Biochemist: The target is a DUF4430 domain-containing protein from Absicoccus.

Target sequence: MLNAKAESTAYKVITQDDIDVQTATVTNNGITIKLWKSGHVVNANIRQSGTVSKSGYNSGLATIPEGFRPIEQQLIYYTGIAGSSANGNGKWYIDTDGSVGDFSNTTGSIERNASATWITN

Starting binder: SPPKYRLKFRINPNPGEDTGELEIEVLTQDGKVIVEISSRVRDREHGRELVEEVAKDYKDVEIIELPEQ

This is the structural model for those sequences.
């Protein structure tokens, strides 16, 4: 009885903030990032359409809002799709300050899609 | 000069509860919505705290509270 009662009174109170899903959508420079956060876990769907004018790194595509930022840099790999065919590979990188950038190894009009999950503060 | 960003928010109370539904939009000068956030909040104070956290990302932002719906 005493141990069970003591364990009952020592339990953590879970608030709505601990379990509710927060959402965000970031839209900029042809990228759309949809975010779902529950607790410290963020799930992301990332879509980017349009033309890659040069291969290589591009920074400053978007900024993930505070509260949804990863605790460590995320690398999110994708295959580019042109029409119905694969065209090139790349990645998005999301830094701890919310900065979003891209690397593409090809040029042209490509659709890029991926999902990811990360830990936030 | 006009602010570079506007942050519009609304807190709609949930019937029969202390909680509410917070919605935030961040807009550029030309009216383009770049961020949308939806969150349940414990009360109005919690909602305003979250608004302030989001606003910290934007130098030169005007914060605008919208009426309840």
């Amino acid at each position: 009885m005493l141990n069970a009662k003591a364990e009952s009174t020592a339990y953590k109170v879970i608030t709505q903030d601990d379990i509710d899903v927060q959402t965000a959508t970031v839209t900029n420079n042809g990228i759309t990032i949809k975010l779902w956060k529950s607790g410290h876990v963020v799930n992301a769907n990332i879509r980017q359409s349009g033309t890659v004018s040069k291969s290589g790194y591009n920074s400053g595509l978007a900024t993930i809002p505070e509260g949804f930022r990863p605790i460590e840099q995320q690398l999110i790999y994708y295959t580019g799709i042109a029409g119905s065919s694969a065209n090139g590979n790349g990645k998005w990188y999301i830094d701890t300050d919310g900065s979003v950038g891209d690397f593409s190894n090809t040029t042209g009009s490509i659709e890029r899609n991926a999902s990811a999950t990360w830990i936030t503060n | 000069s006009p602010p570079k960003y506007r942050l519009k928010f609304r807190i709609n109370p949930n019937p029969g509860e202390d909680t509410g539904e917070l919605e935030i939009e961040v807009l550029t000068q030309d009216g383009k919505v770049i961020v949308e956030i939806s969150s349940r909040v414990r009360d109005r104070e919690h909602g305003r705290e979250l608004v302030e956290e989001v606003a910290k990302d934007y130098k030169d932002v005007e914060i605008i509270e919208l009426p309840e719906q």

Structural biologist: All structures and binding effects here are computed predictions, not experimental findings.

Biochemist: What does L50W, in the binder's first helix, do?

Structural biologist: The modelled interaction gets much stronger. Leu50 only grazes target Gln22, whereas Trp50 rests against it and hydrogen-bonds to the backbone of target Glu66. The indole probably helps by supplying both reach and an NH donor. Binder Asp57 also gains contact with target Thr63. This design becomes the reference, our basis for further mutations and comparisons.

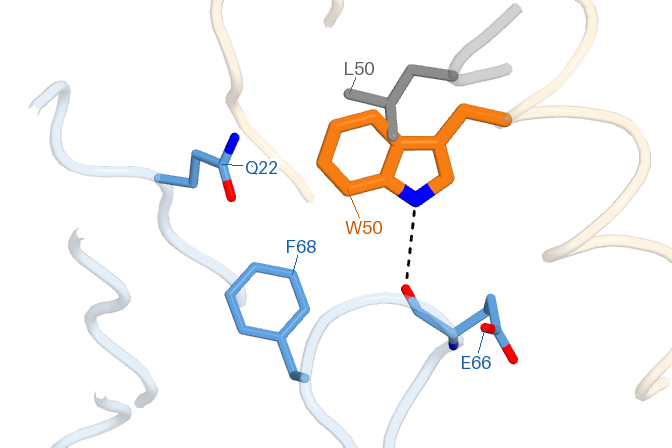
L50W beside target Gln22, Glu66 and Phe68, with the old side chain gray, the new one orange and target residues blue. Each close-up shows one of several predicted models, with close polar atoms joined by dashes; some don't hold up in repeat predictions, and the text doesn't count them.

Biochemist: What about S39A in strand 3, with E53R in the helix?

Structural biologist: Together they are predicted to be neutral, so the reference stays. Ala39 still touches target Gln22 but lacks serine's hydrogen bond. Arg53 removes a like-charge pairing with target Glu66, yet hardly contacts it. Binder Trp50 trades its hydrogen bond for contact with target Phe68. Gains and losses may cancel.

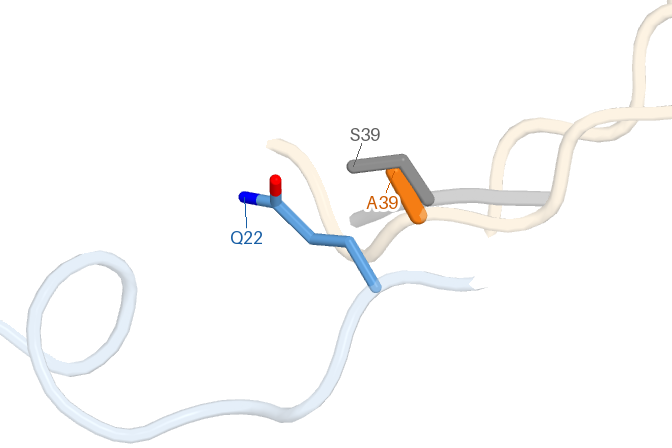
S39A beside target Gln22.

Biochemist: And E36I with S38T, both in strand 3?

Structural biologist: That design is predicted to bind far worse. The backbone hydrogen bonds to target Thr25 and Thr23 persist, and Thr38 even adds a bond to Thr23. The contacts don't explain this result.

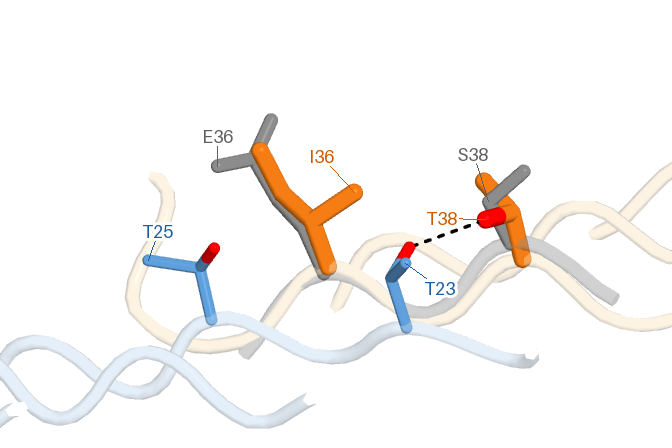
E36I and S38T beside target Thr23 and Thr25.

Biochemist: How does K32R, in a loop, fare with E49A in the helix?

Structural biologist: The pair is predicted to be beneficial, and both join Trp50 in the reference. Lys32 has no steady target contact, while Arg32 brushes target Asn28. Neither glutamate nor alanine at binder position 49 steadily touches the target. So light a contact explains little, and neither mutation can take sole credit.

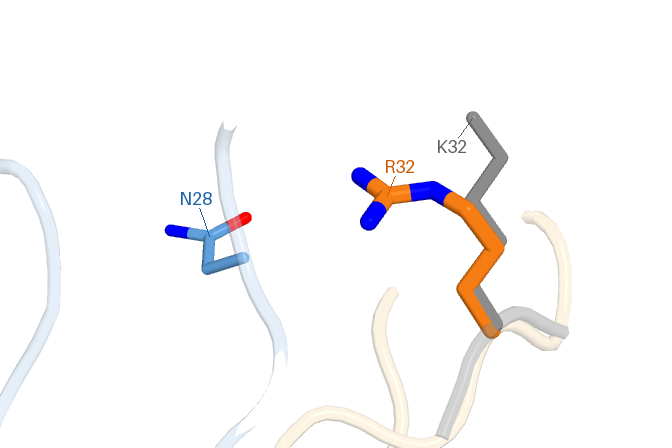
K32R beside target Asn28.

Biochemist: What happens with R40L, in strand 3, plus E53K?

Structural biologist: The modelled interaction gets weaker. Leu40 keeps arginine's contact with target Asp17 but loses the salt bridge to target Asp20. Lys53 still lies against target Glu66, now without the like charge. The missing salt bridge seems the likelier cause, though the two mutations aren't separated.

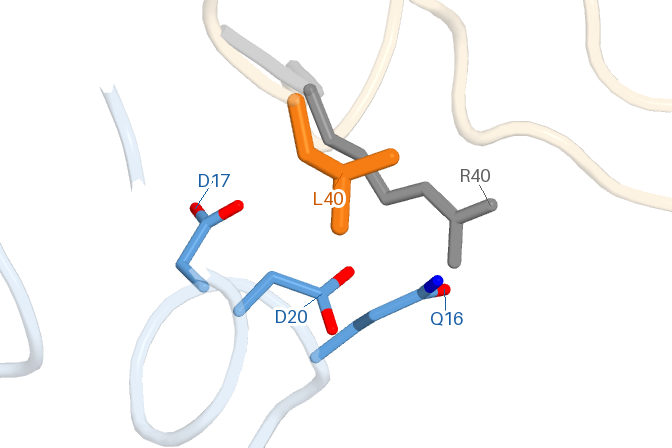
R40L beside target Gln16, Asp17 and Asp20.

Biochemist: And R40E with D57G, in the helix?

Structural biologist: They are predicted to be very harmful. In the reference, Arg40 forms a salt bridge with target Asp20, and Asp57 forms one with target Arg69. The variant can't be placed reliably, so its contacts are unknown. Plausibly, Glu40 repels the acidic patch, while glycine removes a charge partner and loosens the helix.

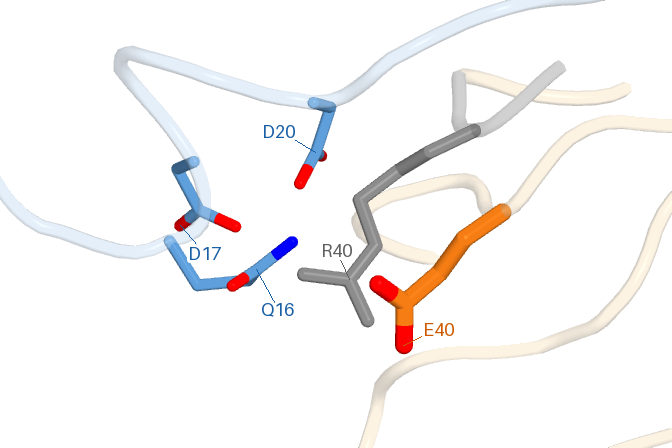
R40E beside target Gln16, Asp17 and Asp20.

Biochemist: What about I37S, in strand 3, with D57K?

Structural biologist: Predicted binding is far worse, with no dependable binding geometry. Ile37 normally sits against target Pro65, and serine offers much less nonpolar surface. Lys57 would bring a positive charge toward target Arg69, where aspartate makes a salt bridge. Either could be responsible.

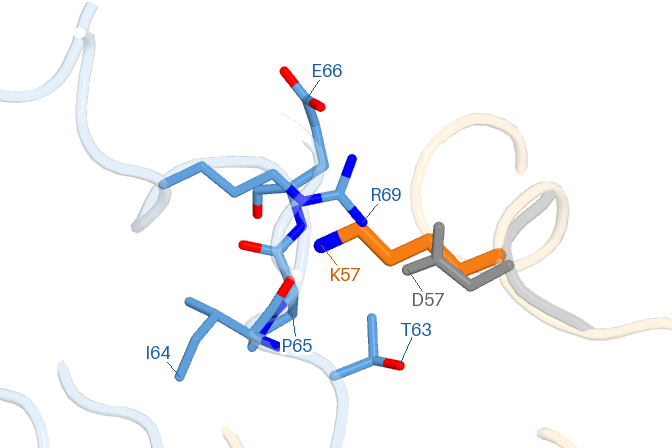
D57K laid onto the reference pose, beside target Thr63, Ile64, Pro65, Glu66 and Arg69.

Biochemist: What do W50L and E53R do together?

Structural biologist: The modelled interaction gets much weaker. Leu50 loses tryptophan's hydrogen bond to the backbone of target Glu66 and has no steady contact left, while Arg53 only skims Glu66. Since E53R is tolerated alongside S39A, and L50W alone is a large predicted gain, losing tryptophan is probably the main cost.

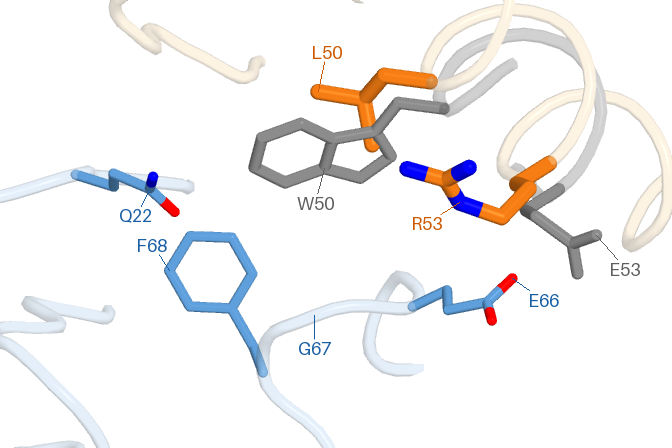
W50L and E53R beside target Gln22, Glu66, Gly67 and Phe68.

Biochemist: How about I34H and E36S, along strand 3?

Structural biologist: This pair is predicted to be strongly deleterious. Both positions keep their backbone bonds to target Thr27 and Thr25. His34 gives up isoleucine's packing against Thr27, but adds a hydrogen bond to its backbone and touches target Asn28. Those contacts offer no clear explanation. The E36I design also replaces Glu36, hinting that this glutamate matters, but each design carries a second mutation.

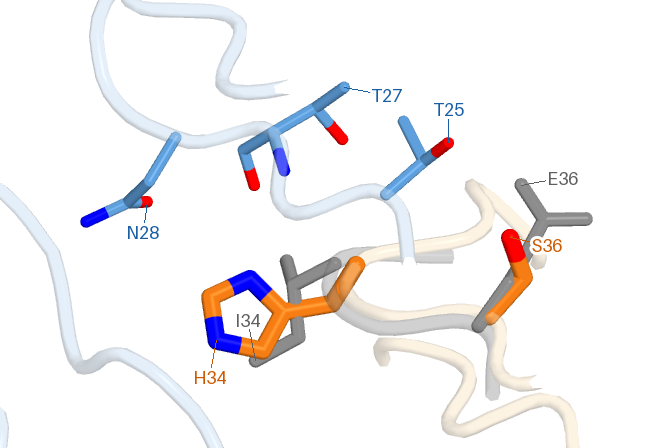
I34H and E36S beside target Thr25, Thr27 and Asn28.

Biochemist: And I37Y alone?

Structural biologist: It is predicted to bind far worse. Ile37 fits against target Pro65, whereas the tyrosine variant has no trustworthy placement. My inference is that a long aromatic side chain with a polar tip doesn't fit a space suited to isoleucine.

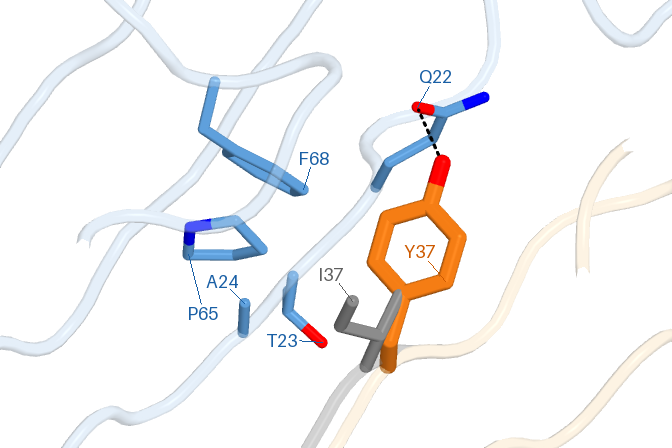
I37Y beside target Gln22, Thr23, Ala24, Pro65 and Phe68.

Biochemist: What about I37V with R40W?

Structural biologist: The combination is predicted to be very harmful, and how it would dock is unclear. Valine has one carbon fewer than isoleucine to offer target Pro65, and tryptophan can't reproduce arginine's salt bridge to target Asp20. Whether valine alone would be tolerated remains open.

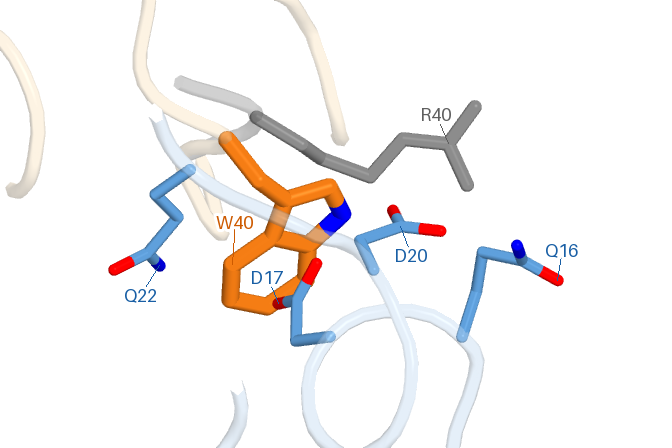
R40W laid onto the reference pose, beside target Gln16, Asp17, Asp20 and Gln22.

Biochemist: What does W50N do?

Structural biologist: It makes the modelled interaction much weaker. Asn50 loses the backbone bond to target Glu66 and finds no steady replacement. Binder Val35 also loses contact with target Val26, and binder Ser39 its hydrogen bond to target Gln22, although binder Arg40 and Arg42 gain contacts at the acidic patch. Asparagine can donate hydrogen bonds, but is probably too short here.

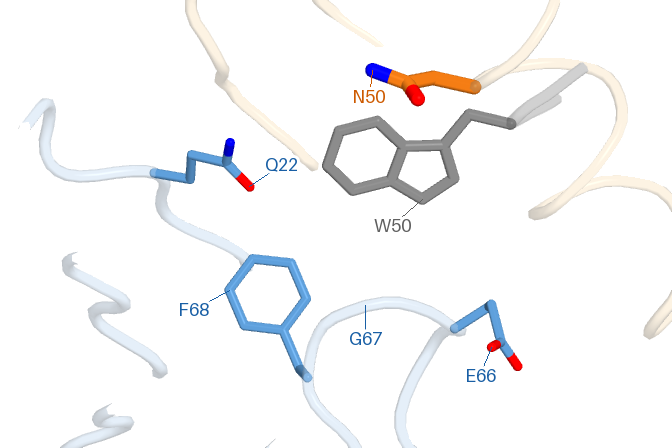
W50N beside target Gln22, Glu66, Gly67 and Phe68.

Biochemist: And V35A, in strand 3, with D57E?

Structural biologist: That design is predicted to bind far worse, and its position on the target is uncertain. Val35 nestles against target Val26 and Pro65, where alanine would probably leave a gap. Glu57 keeps aspartate's charge, but its extra length might disturb the fit with target Thr63 and Arg69. The effects can't be disentangled.

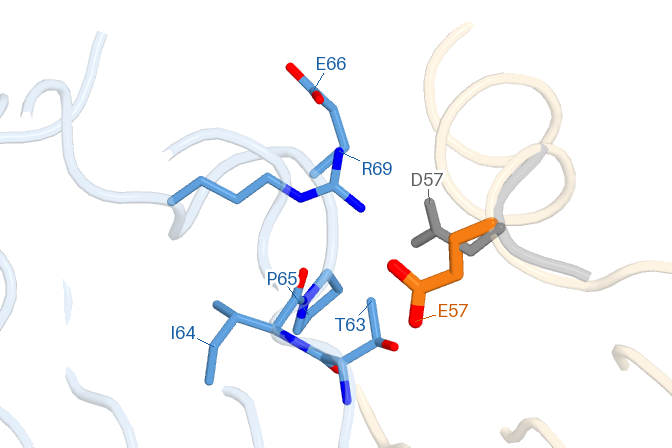
D57E laid onto the reference pose, beside target Thr63, Ile64, Pro65, Glu66 and Arg69.

Biochemist: How does W50L fare with D57W?

Structural biologist: The prediction is strongly deleterious, with no reliable arrangement of the complex. Leucine can't donate tryptophan's hydrogen bond to target Glu66, and Trp57 lacks the charge that pairs aspartate with target Arg69. A tryptophan further along the helix apparently doesn't substitute for Trp50.

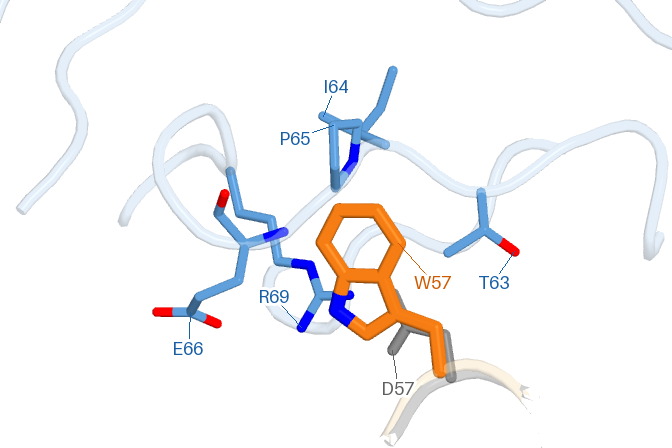
D57W laid onto the reference pose, beside target Thr63, Ile64, Pro65, Glu66 and Arg69.

Biochemist: What about I34L with S39A?

Structural biologist: They are predicted to be helpful, and both enter the reference. Leu34 keeps the backbone bond to target Thr27 while its packing shifts from Thr27 to target Asn28, to which binder Arg32 now hydrogen-bonds. Ala39 stays against target Gln22 without serine's hydrogen bond. The gain may arise around Asn28, but no design isolates I34L.

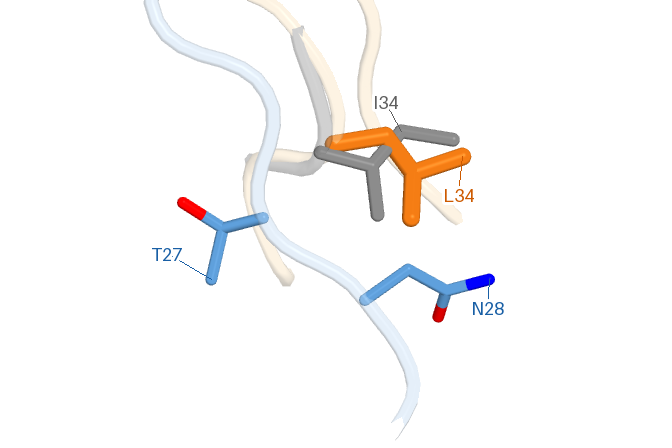
I34L beside target Thr27 and Asn28.

Biochemist: And L34R with R40Y?

Structural biologist: The modelled interaction gets much weaker, leaving no credible placement to inspect. In the reference, Leu34 touches target Asn28, and Arg40 forms salt bridges with target Asp17 and Asp20. Tyrosine would forfeit that charge pairing, and arginine may fit poorly in leucine's place.

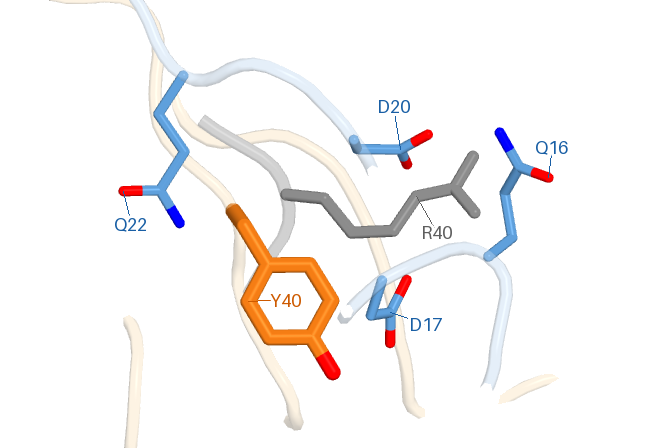
R40Y laid onto the reference pose, beside target Gln16, Asp17, Asp20 and Gln22.

Biochemist: What does W50H do?

Structural biologist: It is predicted to bind worse. Trp50 lies against target Gln22 and bonds to the backbone of target Glu66, whereas His50 merely grazes Glu66. Binder Asp57 also loses contact with target Thr63. The penalty is smaller than with asparagine, perhaps because an aromatic ring partly mimics the indole.

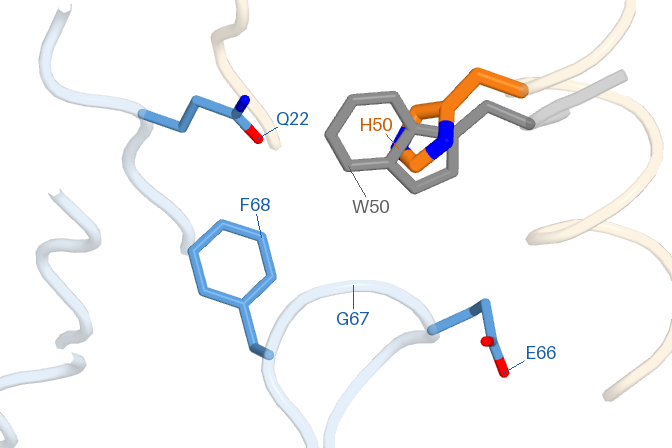
W50H beside target Gln22, Glu66, Gly67 and Phe68.

Biochemist: Which design comes out best overall?

Structural biologist: The one carrying K32R, I34L, S39A, E49A and L50W. It is predicted to bind far better than the starting binder, and its interface is modelled with confidence.

Final sequence: SPPKYRLKFRINPNPGEDTGELEIEVLTQDGRVLVEISARVRDREHGRAWVEEVAKDYKDVEIIELPEQ

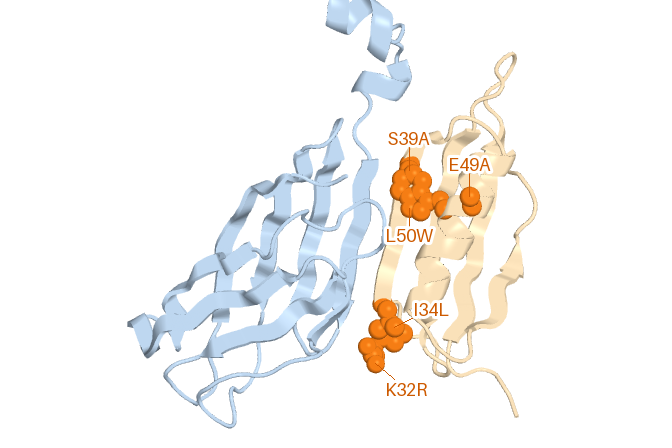
The whole final complex, with the target pale blue, the binder pale orange and side chains that differ from the start as orange spheres.

Biochemist: So what does this target want from a binder?

Structural biologist: The predictions favor a strand whose positions 34, 36 and 38 pair through their backbones with target Thr27, Thr25 and Thr23. Between them, the branched nonpolar side chains of binder Val35 and Ile37 cover target Val26, Pro65 and Phe68. At one end, binder Arg32 and Leu34 meet target Asn28. At the other, the positive charge of binder Arg40 complements target Asp17 and Asp20.

On the helix, the clearest preference is for Trp50, large enough to reach target Gln22 while donating a hydrogen bond to the backbone of target Glu66. Binder Asp57 supplies a short acidic partner for target Arg69.

The predictions argue against leucine, asparagine or histidine at binder position 50, and against tyrosine at 37. They also favor keeping binder Val35, Glu36, Arg40 and Asp57, although that evidence comes only from paired mutations. No design with a positive charge at binder position 53 shows a predicted gain, despite the nearby target Glu66.